Scientist: How does a nanobody grip a helix that mixes small alanines and greasy leucines with charged side chains, flanked by proline-rich loops? That is the problem posed by this HicB-like antitoxin domain from Gammaproteobacteria.

The target sequence is: MPYPAHITTIDEENGQKAHRIEIGDFDNLHVTATTKEEAVHRASEVLLRTLAIAAQKGERVPSPGALPVNDPDYIMICPLNPGSTPL

The starting nanobody is: QVQLVESGGGLVQAGGSLRLSCAASGRTSSTFAAGWFRQAPGKEREFVAVVSIISGIADYAHSVKGRFTISRDNAKNTVYLQMNSLKPEDTAVYYCAVLIPRGYDYLELYWGQGTQVTVSS

This is the structural model for those sequences.
């Protein structure tokens, strides 16, 4: 169940970067971290929790939207496998 | 059919620890994730923790983060909830559940029978 997500890089006033990931198929599902790798991992965790809560409520989850064509600011977030090769 | 058998509940003093177990049997190959939910008297059942069966990534309700740890042992088809620093407000029936995909847009939950956890002050 991978979902397309938008990454925004924000330059903080202290010179550090923040990376925000938003999964648009869900209401208000976003994370922020200081590295892209942390943001992806956290997005996978939050997506998994969101799916578990939806299932508890008997709610359908959104079907994954289309990945925008050739947009480098979009990635796929998988709640099962945030960077491992599945067997 | 998936069958879930919970164990490890009981009475414990505040500040203590318990470890819950949830053993799954039957047709487990389509299980996406497993989780723990709880229901206190007079309250709705609430989310506690979830773990991916495949990757082991996990997340938690805010009220238990830092105190509870969910884990899995795929060789035993078993999921655990380690509960530390228990508080009286953790008193509830704890339910194990497994999440199974149905099509593209639905996750079905299969529930265990529940195990009582009582935290006295």
């Amino acid at each position: 169940m991978p979902y397309p997500a938008h990454i925004t890089t924000i330059d903080e006033e202290n010179g550090q970067k923040a990376h925000r990931i938003e999964i648009g198929d869900f209401d208000n599902l976003h994370v922020t971290a200081t590295t892209k790798e942390e943001a992806v991992h956290r997005a996978s965790e939050v997506l998994l929790r969101t799916l578990a809560i939806a299932a508890q409520k008997g709610e359908r989850v959104p079907s994954p939207g289309a990945l925008p064509v050739n947009d480098p600011d979009y990635i796929m977030i998988c709640p099962l496998n945030p960077g491992s090769t599945p067997l | 059919q998936v069958q879930l058998v919970e164990s490890g509940g009981g009475l414990v003093q505040a500040g203590g620890s318990l470890r819950l177990s949830c053993a799954a049997s039957g047709r487990t190959s389509s299980t996406f994730a497993a989780g723990w939910f709880r229901q206190a008297p007079g309250k709705e059942r609430e989310f506690v923790a979830v773990v991916s069966i495949i990757s082991g990534i996990a997340d938690y309700a805010h009220s238990v983060k830092g105190r509870f740890t969910i884990s899995r042992d795929n060789a035993k088809n078993t999921v655990y909830l380690q509960m530390n620093s228990l508080k009286p407000e953790d008193t509830a029936v704890y339910y194990c559940a497994v999440l199974i995909p149905r099509g593209y847009d639905y996750l079905e939950l299969y529930w265990g029978q529940g195990t009582q956890v009582t935290v006295s002050s």

Colleague: All structures and outcomes here are computed, and none has been measured. Numbering is sequential along each chain, with no antibody scheme. Each mutant is built on and compared with the reference, the best design so far.

Scientist: Is there any binding benefit from D105T, in the binder's CDR3?

Colleague: No predicted benefit, no harm. The salt bridge to target R60 becomes a hydrogen bond, the backbone bond to target V61 survives, and threonine adds contact with target S63. The charge seems dispensable.

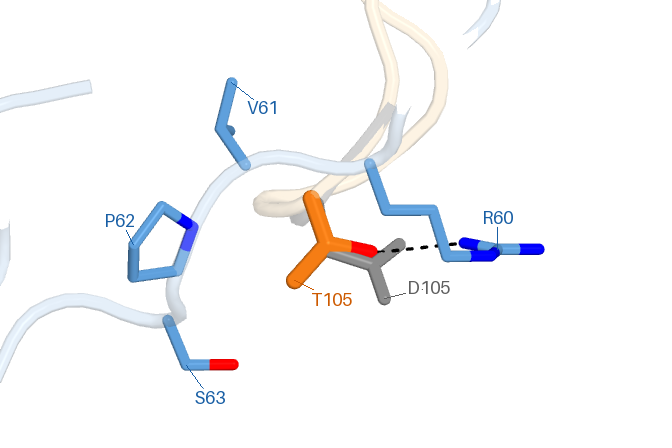
D105T beside target R60, V61, P62 and S63, with the old side chain gray, the new one orange and the target blue. Only one of the repeated predictions is pictured each time, with dashes for its possible hydrogen bonds; some don't hold up in repeat predictions, and the text doesn't count them.

Scientist: Is I54S+I57F+Y104A expected to increase affinity?

Colleague: No, a decrease is expected. In CDR2, serine nearly loses I54's contact with target L80, although F57 adds target H41 and binder S52 gains a bond to the L80 backbone. CDR3 position 104 stays peripheral. Lost hydrophobic contact may matter, but the edits aren't separated.

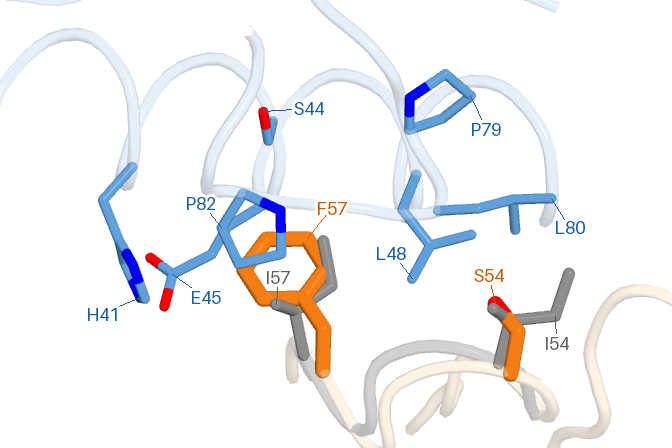
I57F and I54S with target H41, S44, E45, L48, P79, L80 and P82.

Scientist: How would you rate Y106F: helps, hurts or neutral?

Colleague: Neutral, as modelled. This CDR3 ring still lies against target R60 and now also meets G58 and E59. Its hydroxyl apparently contributes little.

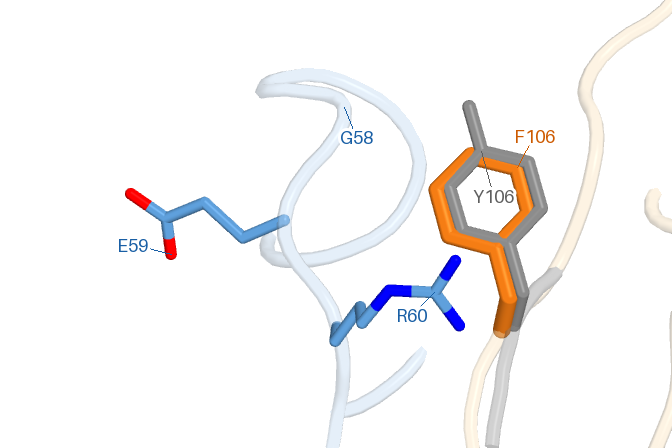
Y106F with target G58, E59 and R60.

Scientist: Does I54Y+L107T retain, exceed or fall short of the reference's binding?

Colleague: It falls far short in the prediction. Y54 finds no stable partner in place of target L80, and CDR3's T107 trades target M1 and L51 for A55. Binder F32 also loses target L48 and P79. A new backbone bond from binder Y60 to target R49 evidently can't offset so much lost nonpolar contact.

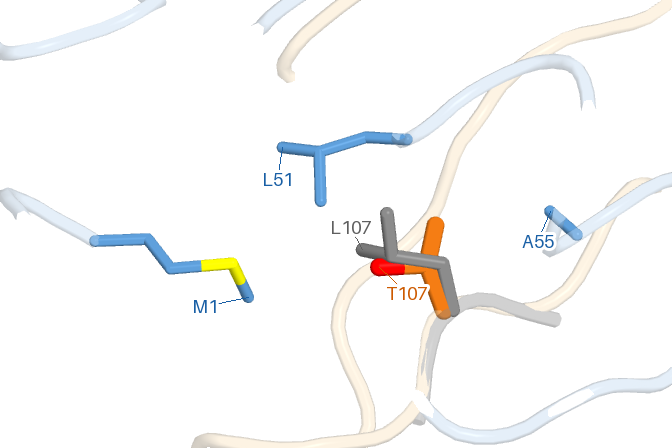
L107T with target M1, L51 and A55.

Scientist: True or false: S52I+I54L+L99I would favor binding.

Colleague: False; it is predicted to disfavor binding strongly. The mutant has no reliable placement, so there are no new contacts to read. In the reference, CDR2's S52 grazes target L48, P79 and L80, I54 meets L80, and CDR3's L99 covers target A52 and A55. Altered branching might spoil that fit.

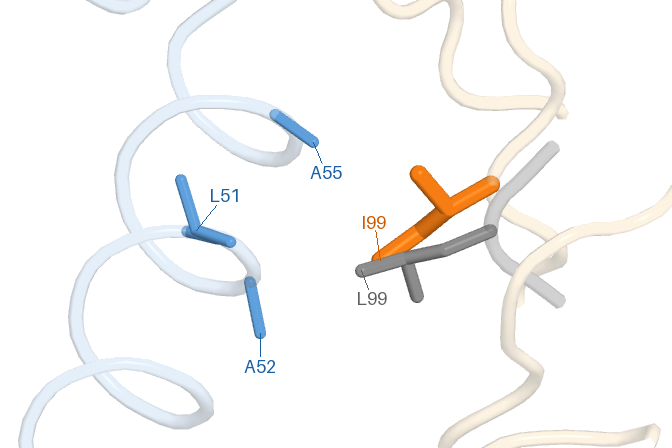
L99I with target L51, A52 and A55.

Scientist: Does S52K+D59P+L99F bring any benefit?

Colleague: None. It's a severe predicted liability, with no trustworthy docking. Proline removes CDR2's salt bridges from D59 to target R42 and R49, while lysine and phenylalanine add bulk near the target helix. Any of these could be responsible.

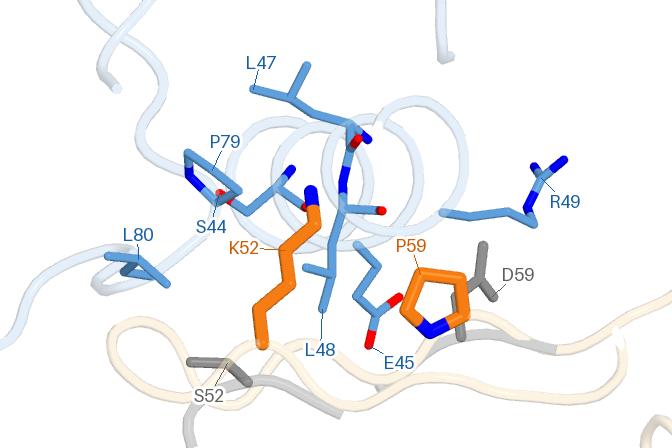
D59P and S52K, overlaid on the reference pose, with target S44, E45, L47, L48, R49, P79 and L80.

Scientist: Should we expect F32Y to raise affinity?

Colleague: Yes, an increase is expected, and this becomes the reference. The CDR1 ring keeps target L80 but gives up L48, L51 and P79, while binder S52 gains a hydrogen bond to the P79 backbone. Perhaps a small repositioning lets CDR2 sit better.

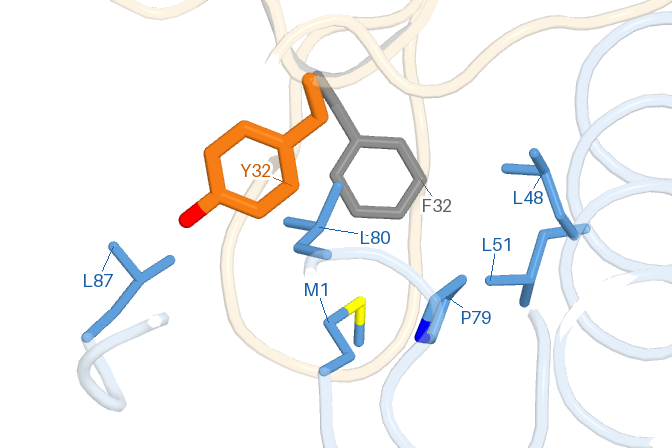
F32Y with target M1, L48, L51, P79, L80 and L87.

Scientist: Does D59L help, hurt or do neither?

Colleague: It hurts badly in the model, leaving the binding mode uncertain. Leucine resembles aspartate in size but cannot pair with target R42 and R49. Since this edit comes alone, I infer that those pairings outweigh any repulsion from nearby target E45.

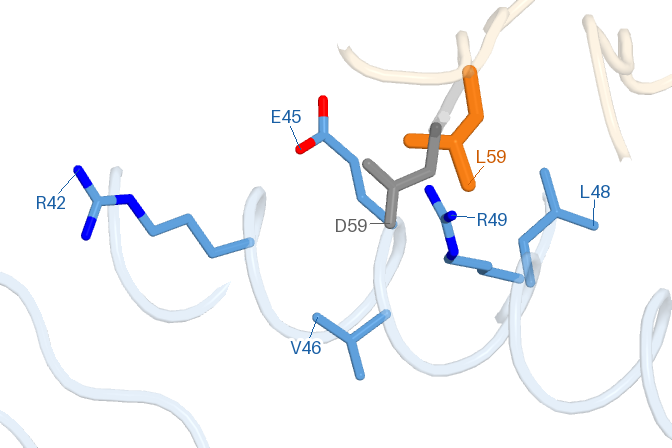
D59L with target R42, E45, V46, L48 and R49.

Scientist: Where does L99E stand against the reference?

Colleague: Far short of its predicted binding, without a dependable arrangement. L99 rests against target A52, whose methyl group offers a carboxylate no partner. Burying a charge there is probably costly.

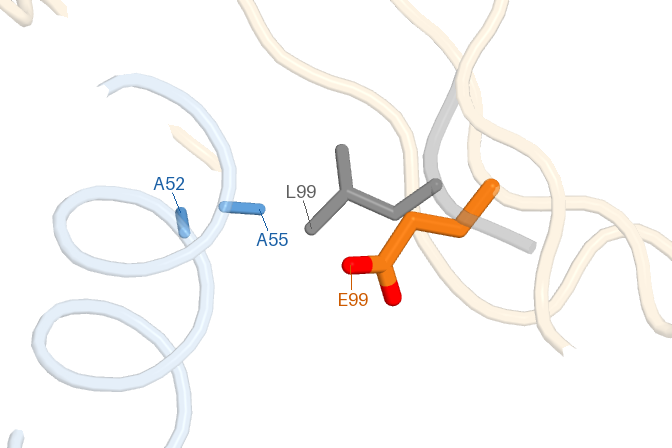
L99E, overlaid on the reference pose, with target A52 and A55.

Scientist: Is it true that S55R+L99M+Y104L would favor binding?

Colleague: True, by prediction, and it becomes the reference. In CDR2, S55 bonded to the backbone of target P79 and touched L80; arginine bonds to the C78 backbone and lies along P79 and N81. M99 covers target A55 as well as A52, binder I57 gains target L48, and L104 stays marginal. Longer, flexible side chains may fit better, though the credit can't be divided.

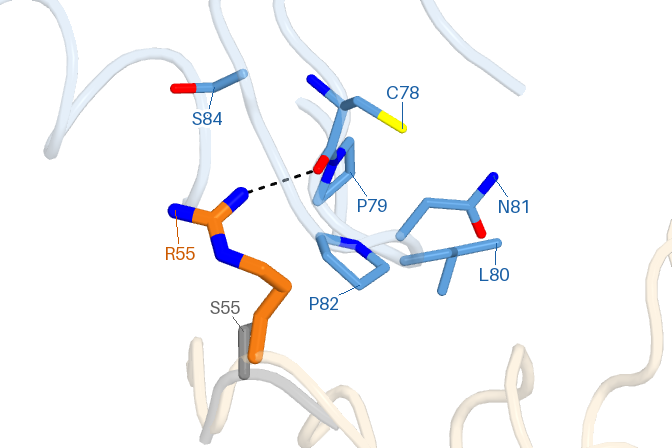
S55R with target C78, P79, L80, N81, P82 and S84.

Scientist: Is anything gained from Y32M+L109I?

Colleague: Yes, a predicted benefit, so both edits carry forward. M32 settles against target L80, which Y32 by now only brushes. In CDR3, I109 keeps target A55 but loses Q56, and binder Y106 gains target G58. Closer contact with L80 is plausible as a cause, but neither edit is isolated.

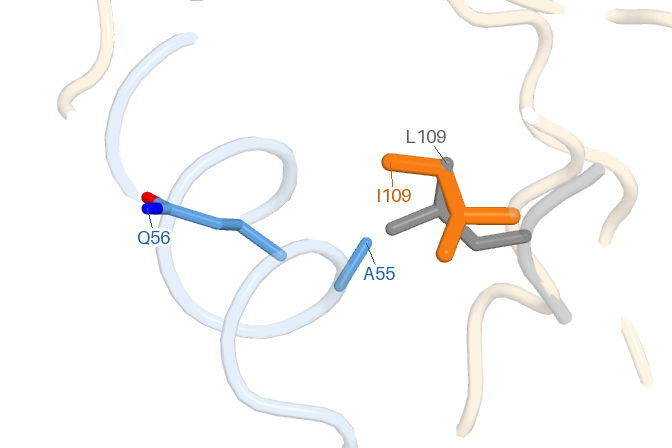
L109I with target A55 and Q56.

Scientist: Is higher affinity expected from M32F+R55W?

Colleague: No, lower affinity is expected. F32 still meets target L80. W55 keeps target P79, N81 and P82 but loses L80 and the bond to the C78 backbone, and binder Y106 loses target G58. The missing hydrogen bond is a suspect, though position 32 changes too.

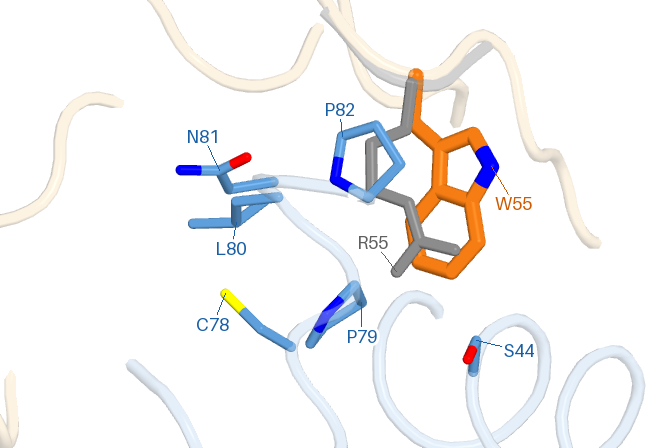
R55W with target S44, C78, P79, L80, N81 and P82.

Scientist: What's your rating for G103S?

Colleague: Neutral in the prediction. This CDR3 glycine only skims target M1, and serine skims M1 and R60. Binder D105 gains contact with target R60 and V61, to no evident advantage.

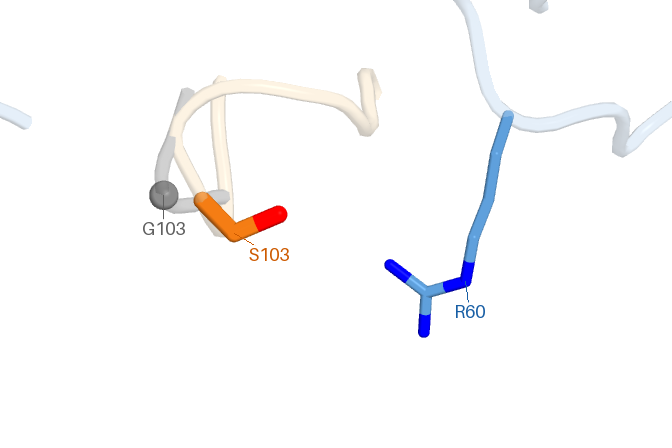
G103S with target R60.

Scientist: Does P101A exceed, retain or fall short of the reference's binding?

Colleague: It retains the computed binding. Faint contact with target L80 gives way to faint contact with target M1. CDR3 seems able to manage without this proline's rigidity.

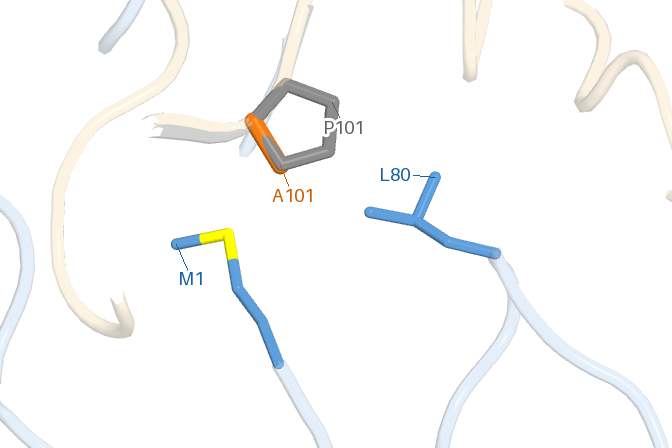
P101A with target M1 and L80.

Scientist: R55N+D59K+L104V would favor binding: true or false?

Colleague: False; predicted binding is much worse, and no convincing complex emerges. Lysine puts positive charge where D59 paired with target R49, and asparagine lacks the reach R55 has toward target C78. Position 104 had little contact to lose. The charge reversal fits what D59L suggests, but isn't isolated.

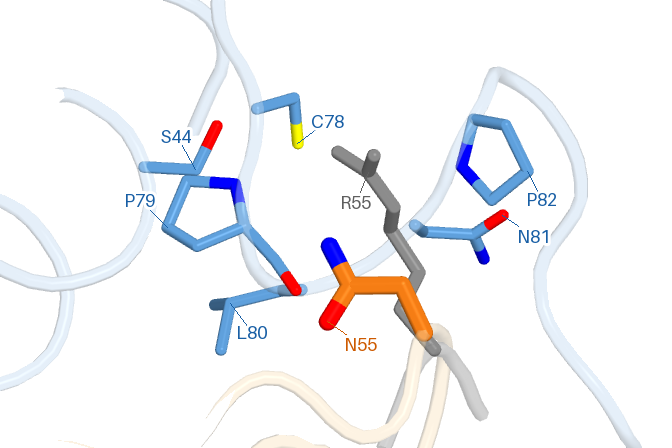
R55N, overlaid on the reference pose, with target S44, C78, P79, L80, N81 and P82.

Scientist: Would binding benefit from V51L+R55I+L107Y?

Colleague: No, it's a major predicted liability, with the placement unresolved. Isoleucine cannot make R55's side-chain hydrogen bond, and tyrosine may crowd the spot where L107 meets target M1 and L51. CDR2's V51 hardly reaches target L48, so any effect there may be indirect.

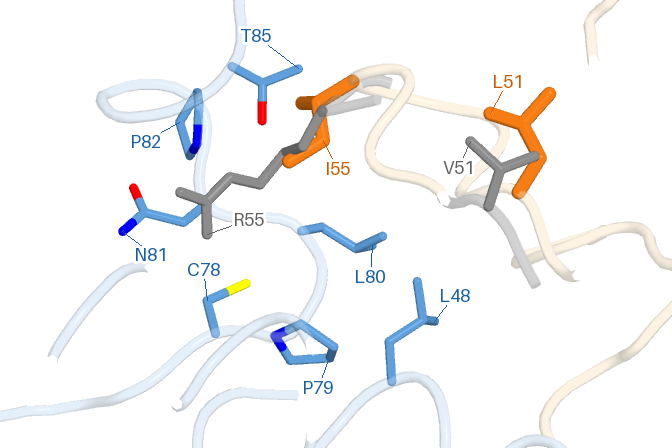
R55I and V51L with target L48, C78, P79, L80, N81, P82 and T85.

Scientist: Is L104R expected to increase affinity?

Colleague: No change is expected. Leucine only brushes target M1, Y3 and P62 through P64, whereas arginine lies against P64 and bonds to its backbone. At the rim, that bond may merely replace one to water.

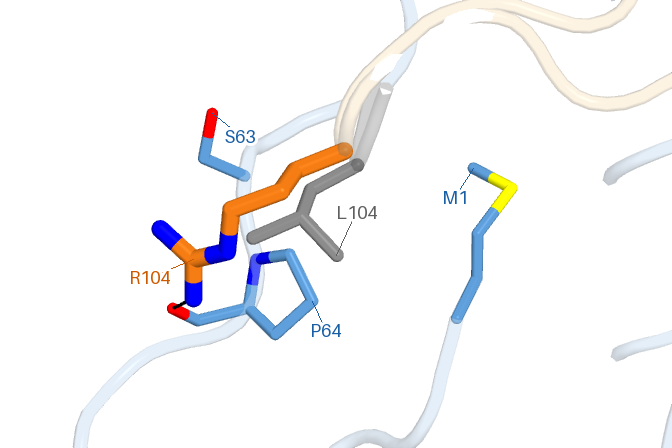
L104R with target M1, S63 and P64.

Scientist: And V50I+R55G+D105P: helpful, harmful or neutral?

Colleague: Very harmful, as computed. CDR2's I50 keeps target L48 and A52, but G55 exchanges arginine's broad contact for a backbone bond to target L80. P105 loses both the salt bridge to target R60 and the backbone bond to V61. Binder S52 shifts its bond from target P79 to L80 and loses L48. Weakening both flanks together probably explains the drop.

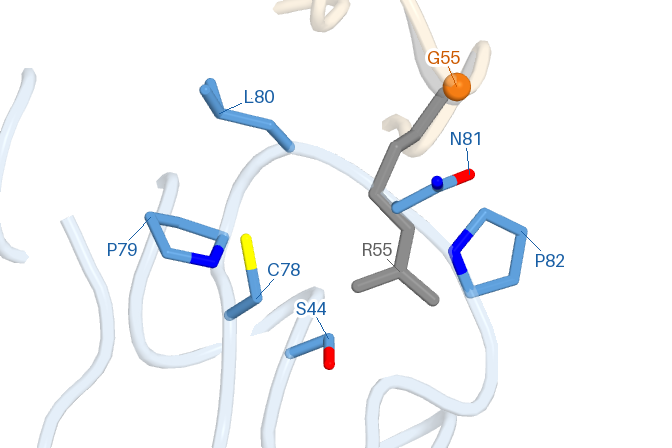
R55G with target S44, C78, P79, L80, N81 and P82.

Scientist: Which design comes out best overall?

Colleague: The one carrying F32M+S55R+L99M+Y104L+L109I relative to the start. Its predicted binding is far better, and its interface is modelled with confidence.

Its sequence is: QVQLVESGGGLVQAGGSLRLSCAASGRTSSTMAAGWFRQAPGKEREFVAVVSIIRGIADYAHSVKGRFTISRDNAKNTVYLQMNSLKPEDTAVYYCAVMIPRGLDYLEIYWGQGTQVTVSS

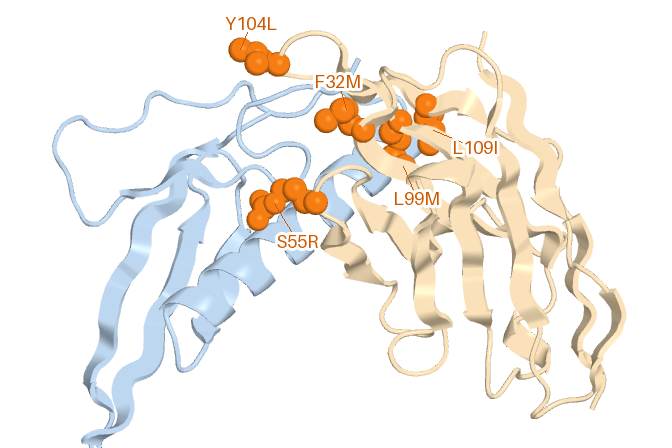
The final complex, with the target pale blue, the binder pale orange and side chains that differ from the start as orange spheres.

Scientist: So what does this target want from a binder?

Colleague: The predictions favor nonpolar cover for its helix, with polar anchors around it. Binder F47, V50, I57, M99, L107 and I109 cover the target's L48, L51, A52 and A55 region, while framework F37, R45 and W111 meet target Q56. Keep an aspartate at binder position 59, facing target R49, and a flexible hydrophobe at 99. Leucine at 59 and glutamate at 99 are each very damaging alone in the models.

For the target loop from C78 to P82, the predictions favor methionine at binder position 32, isoleucine at 54, and serine at 52 and arginine at 55 to hydrogen-bond to the backbone, although most of that evidence comes from combined edits. On the other flank, they favor keeping binder 105's backbone bond to target V61, with aspartate or threonine, and an aromatic ring at 106 against target R60. Binder positions 101, 103 and 104 tolerate the single edits tried but gain nothing from them. Avoid burying charge against the target's alanines, removing the acid at 59, or giving up the nonpolar contacts at 54 and 107 together.